User: The target is the Microbacterium antitoxin VbhA domain-containing protein: MPTLSTRSRALRARLAQATRQNTDPAALAAVRQEFYASTVVDHLASKLAEAPTLTRAQYDELHAVIRRHQLTGGHR
The starting minibinder is: MSKREKKFYNEADKLKEEYKKAKSRGEKKKVIKKMKKLLKKYGKKMSIDILNHLMVELDPALEELGLSKEMAKVEKEYERYYEESRRNQ

Predicted structure:
Amino acid sequence: MPTLSTRSRALRARLAQATRQNTDPAALAAVRQEFYASTVVDHLASKLAEAPTLTRAQYDELHAVIRRHQLTGGHR
Amino acid sequence: MSKREKKFYNEADKLKEEYKKAKSRGEKKKVIKKMKKLLKKYGKKMSIDILNHLMVELDPALEELGLSKEMAKVEKEYERYYEESRRNQ
């Protein structure tokens, strides 16, 4: 069962603090984005830990997904 | 800040103080039970950003008492609220 990494839990705490302090919206959005990105890493790590070793073609597919996201900035 | 948001923060802060004052494992578990009820009460009513305030207290409390099964269940519940919040934006 995946749980949030130490980094993600720290970012969640930072986000909670920033929200309550009514931090500037742009600064709040930046902390929120950092937290969301960290949770993506947590989910990927969890899924890879459950999987058998991937083939070269399967790693290529994964790299392509990440590359497409980089090129589109996450917008589809 | 809305009236509902103020109420949530006040309730969460009260439970934080109750946990700090609790001296036995049994007393701490009772406060954790109240924190879990508060999460369920407000889970679909508050933004995820605000719910994080409760999680900051609830996670360390569960970890301190070694309640791994409960911690997993609470994180799974949080994840559902998180996903619902993202879809509604």
């Amino acid at each position: 069962m995946p749980t949030l990494s130490t980094r993600s839990r720290a970012l969640r705490a930072r986000l909670a603090q920033a929200t309550r302090q009514n931090t500037d919206p742009a600064a709040l959005a930046a902390v929120r984005q950092e937290f969301y990105a960290s949770t993506v890493v947590d989910h990927l790590a969890s899924k890879l830990a459950e999987a058998p070793t991937l083939t070269r073609a399967q790693y290529d597919e994964l790299h392509a997904v990440i590359r497409r996201h980089q090129l589109t900035g996450g917008h589809r | 800040m809305s009236k509902r948001e103020k109420k949530f923060y006040n309730e969460a802060d009260k439970l934080k103080e109750e946990y700090k004052k609790a001296k036995s494992r049994g007393e701490k578990k009772k406060v954790i039970k109240k924190m879990k009820k508060l999460l369920k009460k407000y889970g679909k009513k508050m933004s995820i950003d605000i719910l994080n305030h409760l999680m900051v207290e609830l996670d360390p409390a569960l970890e301190e008492l070694g309640l791994s099964k409960e911690m997993a269940k609470v994180e799974k519940e949080y994840e559902r609220y998180y996903e619902e919040s993202r879809r509604n934006q």

Expert: All structures and binding effects here are predicted rather than measured.

User: How does a binder with Y to W at position 9, N to D at 52, E to H at 57 and Y to F at 82 stack up against the start?

Expert: Far behind, in the prediction. Originally, Y9 rests on target R20, N52 on R12 and A16, and Y82 on Y36. The variant has no reliable pose, so no single mutation can be blamed.

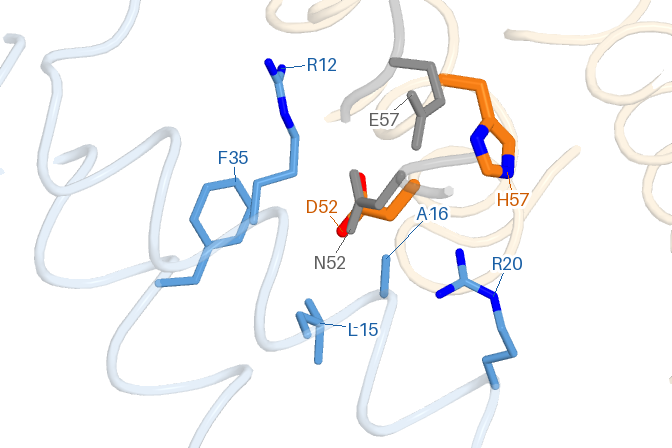
N to D at 52 and E to H at 57 near target R12, A16 and R20, with old side chains gray, new ones orange and target residues blue. Only one of the repeated predictions is pictured each time, with dashes for its possible hydrogen bonds; the text follows the consensus of the predictions, so the two can differ.

User: Explain what Y to F at 9, D to P at 13, K to E at 76 and Y to F at 78 do to binding.

Expert: They are predicted to impair it severely, leaving the pose uncertain. Proline cannot keep D13's salt bridge to target R20 and may disrupt the first helix, though any of the mutations could contribute.

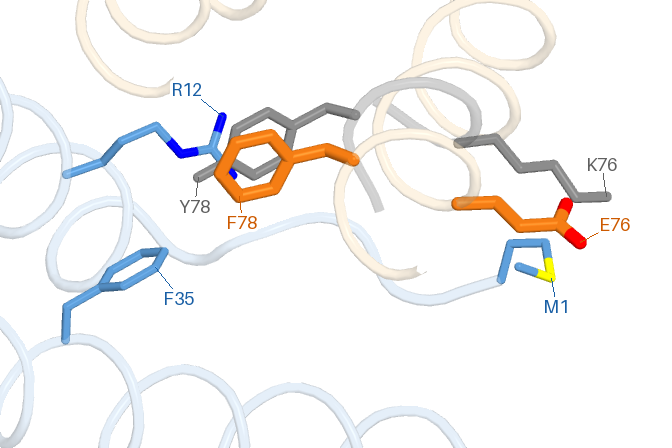
Y to F at 78 and K to E at 76, with target M1, R12 and F35.

User: Should I expect E to D at 75 to leave binding intact, or change it?

Expert: Expect a change for the better. This fourth-helix residue trades a salt bridge with target R12 for contact with M1, while binder Y82 gains contact with M1 and a hydrogen bond to T39. The shorter acid may accommodate the target's N-terminus better. This becomes the current lead.

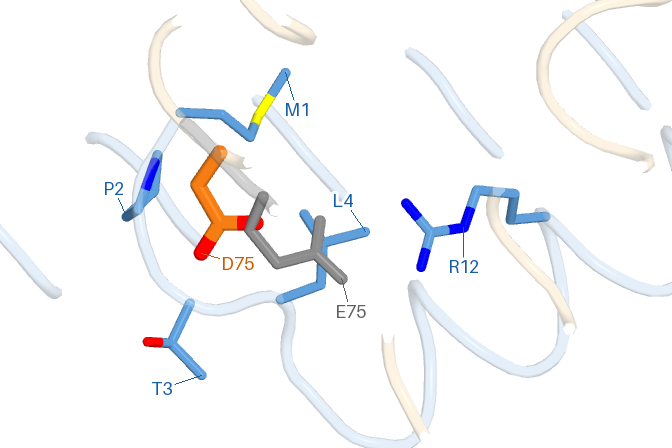
E to D at 75, with target M1 to L4 and R12.

User: Hypothetically, would D to E at 13, D to V at 49, N to L at 52 and D to L at 75 make the lead worse or better?

Expert: Much worse, by prediction, with no dependable pose. Valine cannot preserve D49's salt bridge to target R32, but that is only one possible cause.

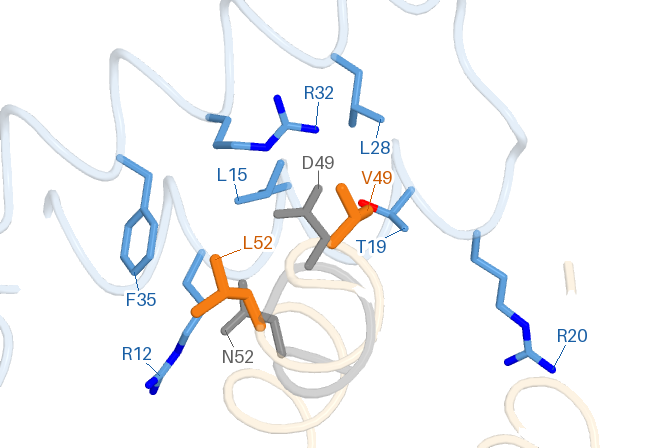
N to L at 52 and D to V at 49, overlaid on the earlier pose near target R12, T19 and R32.

User: How does E to L at 79 compare with the current lead?

Expert: It is predicted to fall behind. E79 hydrogen-bonds to the backbone of target M1, whereas leucine touches L4. Binder D75, Y78 and Y82 all lose M1, suggesting that leucine displaces the target's N-terminus.

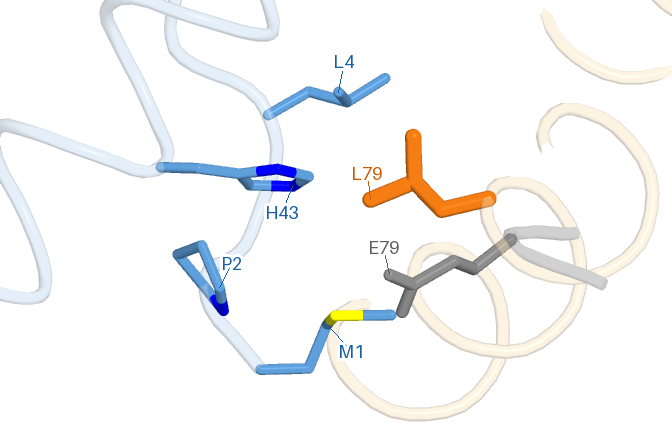
E to L at 79, with target M1, P2, L4 and H43.

User: Explain the effect of Y to S at 9, E to D at 63, M to E at 71 and Q to M at 89.

Expert: Modelled binding suffers greatly. S9 hydrogen-bonds to target R20, D63 and E71 pair with R9, and M89 lies against R32 and Y36. These may not make up for losing Y9's ring, H53's hydrogen bond to R20, Q89's to Y36, and some packing on M1.

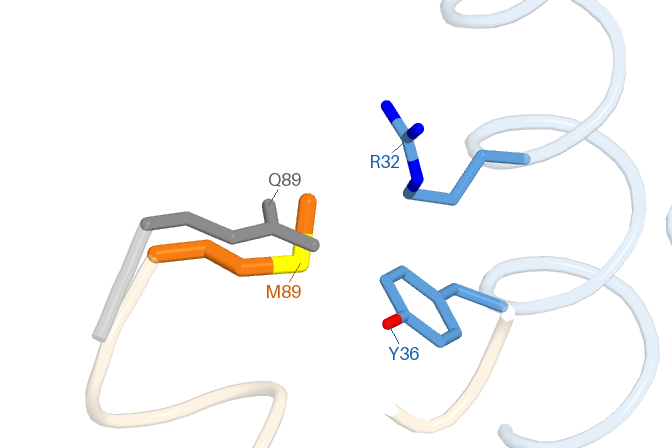
Q to M at 89, with target R32 and Y36.

User: Should I expect D to F at 75 to change binding?

Expert: Yes, for the worse in the model. Phenylalanine still touches target M1, but binder Y78 loses that contact, E79 its hydrogen bond to M1, and H53 its bond to R20. The ring may crowd the target's N-terminus.

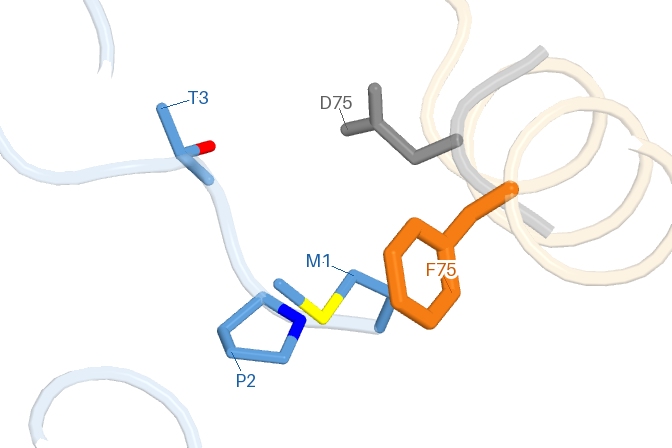
D to F at 75, with target M1, P2 and T3.

User: Would I to V at 50 make binding worse or better?

Expert: Neither, as predicted. Both side chains only graze target T19 from the third helix, so the lost carbon probably matters little. The lead stays.

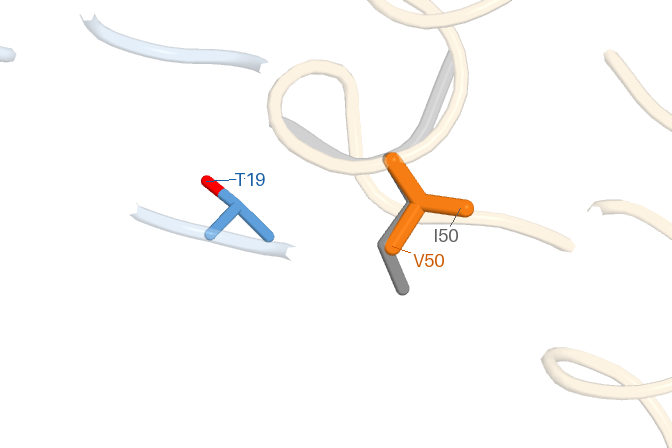
I to V at 50, with target T19.

User: How does Y to W at 9 alone stack up?

Expert: Far behind the lead in predicted binding. Y9 lies against target R20, but with tryptophan no trustworthy pose emerges. The larger ring may not fit there.

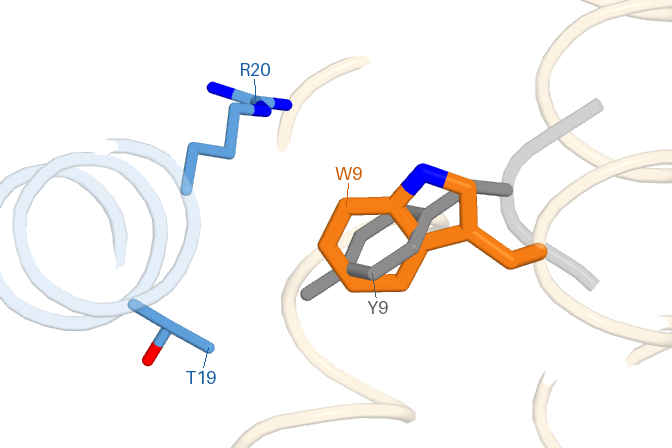
Y to W at 9, with target T19 and R20.

User: Explain what L to F at 62 does.

Expert: It leaves computed binding about unchanged, and is not kept. Neither residue steadily touches the target. Elsewhere, target R9 swaps binder E63 for D59 and M71, and some M1 contacts disappear, with little net effect.

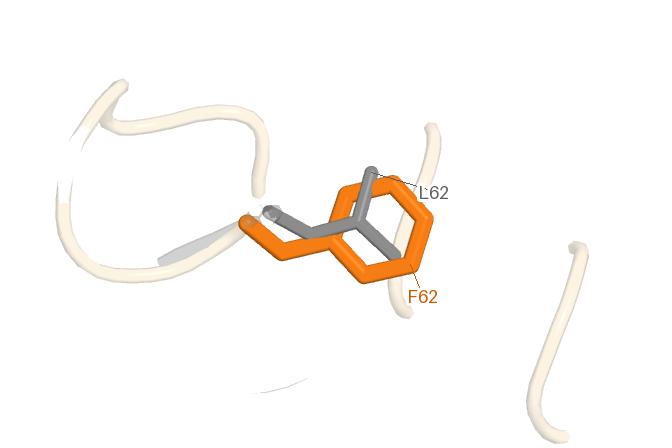
L to F at 62, with the old binder overlaid on the new pose and no target residue close enough to draw.

User: Should I expect binding to change with Y to W at 9, D to L at 13, D to E at 49 and N to D at 52?

Expert: Expect a steep decline, with no reliable pose. Leucine cannot form D13's salt bridge with target R20, but W9 is damaging even alone, so the other mutations cannot be judged.

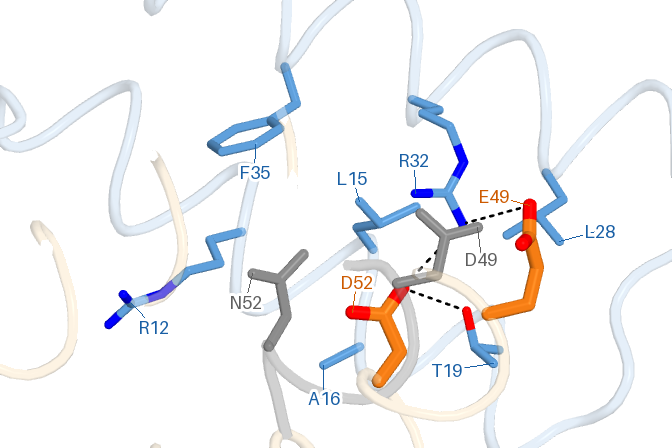
D to E at 49 and N to D at 52, near target R12, A16, T19 and R32.

User: Hypothetically, would D to Q at 13 be worse or better?

Expert: Far worse, the prediction says, and the pose becomes uncertain. Glutamine is longer and neutral, which suggests that target R20 needs aspartate's charge, its short reach, or both.

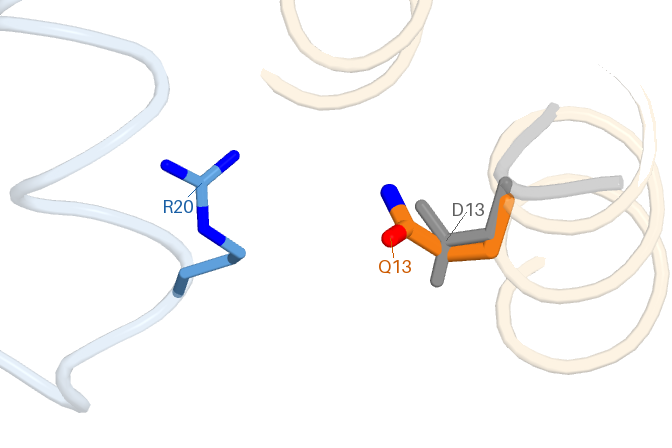
D to Q at 13, with target R20.

User: How does Y to V at 82 compare?

Expert: It trails the lead in the model. Y82 contacts target M1, F35, Y36 and T39, hydrogen-bonding to the last, while valine merely brushes Y36. It seems too short to cover this largely hydrophobic patch.

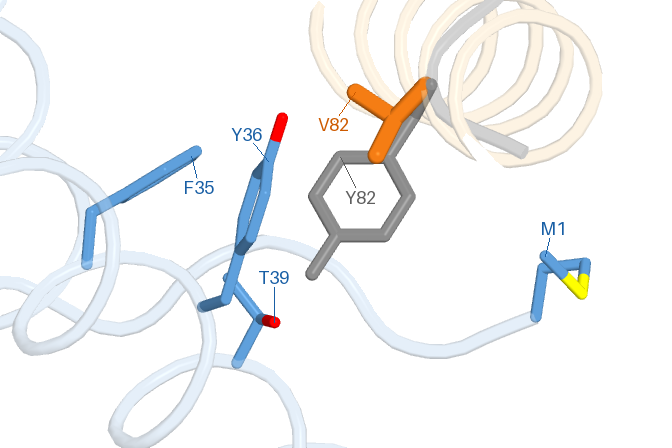
Y to V at 82, with target M1, F35, Y36 and T39.

User: Explain what H to N at 53, P to K at 60, E to D at 64 and E to G at 79 do.

Expert: Together they enhance predicted binding and become the current lead. N53 gives up histidine's hydrogen bond to target R20, G79 scarcely reaches M1, and positions 60 and 64 make no steady target contact. Binder D59 replaces E63 in pairing with target R9, M71 settles against R9, and D75 moves from M1 to T3. Replacing proline may help the third helix, but no mutation can be credited individually.

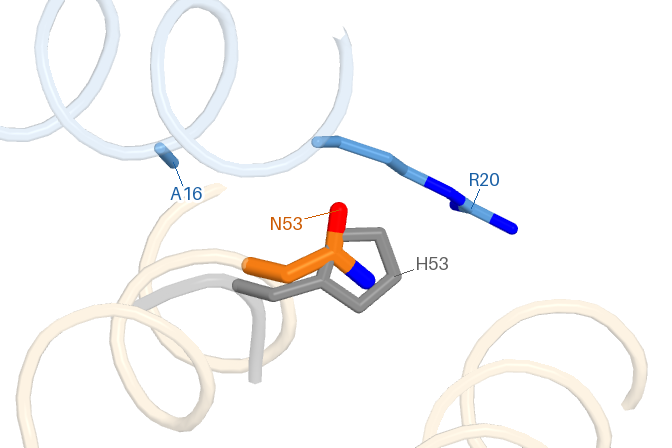
H to N at 53, with target A16 and R20.

User: Should I expect I to K at 50 to leave binding intact?

Expert: Yes, expect roughly the same binding, so the lead stands. Lysine also just skims target T19, and a new hydrogen bond from binder N53 to R20 brings no clear benefit.

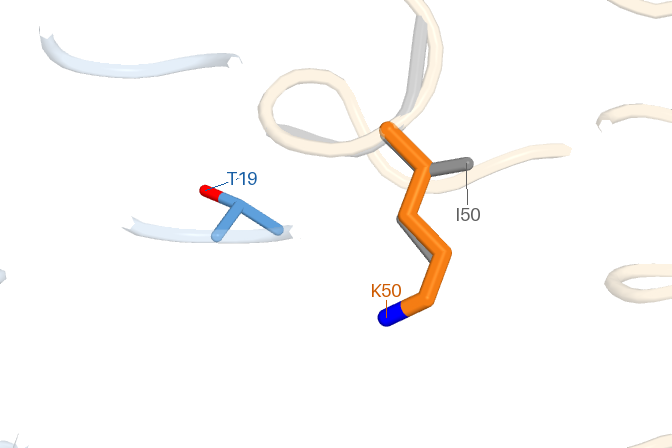
I to K at 50, with target T19.

User: Would Y to S at 9 alone be worse or better?

Expert: Worse, by prediction. Serine makes no steady target contact here. Binder N53 now leans on target R20, but apparently cannot replace the aromatic ring.

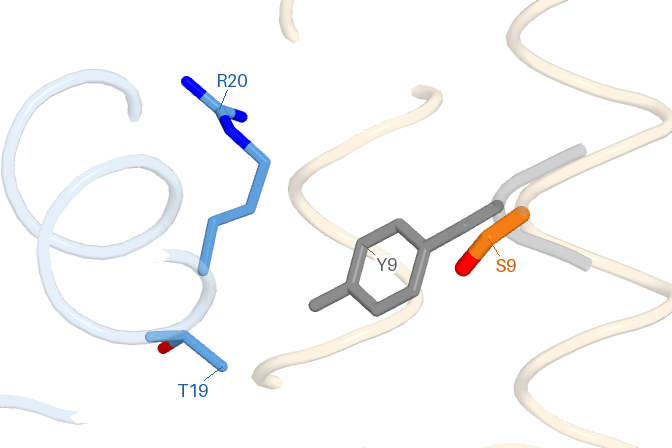
Y to S at 9, with target T19 and R20.

User: Which design is best overall, and what does this target want?

Expert: The best carries E to D at 75, H to N at 53, P to K at 60, E to D at 64 and E to G at 79. It is predicted to bind far better than the start, with a confidently modelled interface: MSKREKKFYNEADKLKEEYKKAKSRGEKKKVIKKMKKLLKKYGKKMSIDILNNLMVELDKALEDLGLSKEMAKVDKEYGRYYEESRRNQ

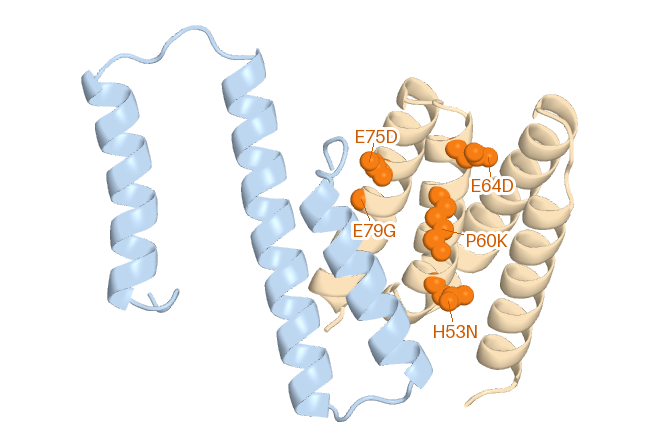
The final complex, target pale blue and binder pale orange, with side chains that differ from the start as orange spheres.

The predictions favor aspartates facing the target's arginines: binder D13 with R20, D49 with R32, D59 with R9 and R12, and D75 with R9. D75 also hydrogen-bonds to the backbone of target L4.

They also favor tyrosines: binder Y9 against target R20, and Y78 and Y82 over M1 and F35, with Y82 reaching Y36. Binder N52, M55, V56 and M71 pack along the target helix from R9 to A16, and R86 rests on Y36, though none of these is tested alone.

Binder positions 50 and 62 tolerate the substitutions tried. The predictions argue against tryptophan or serine at 9, glutamine at 13, valine at 82, and bulky hydrophobic residues at 75 or 79, beside the target's N-terminus.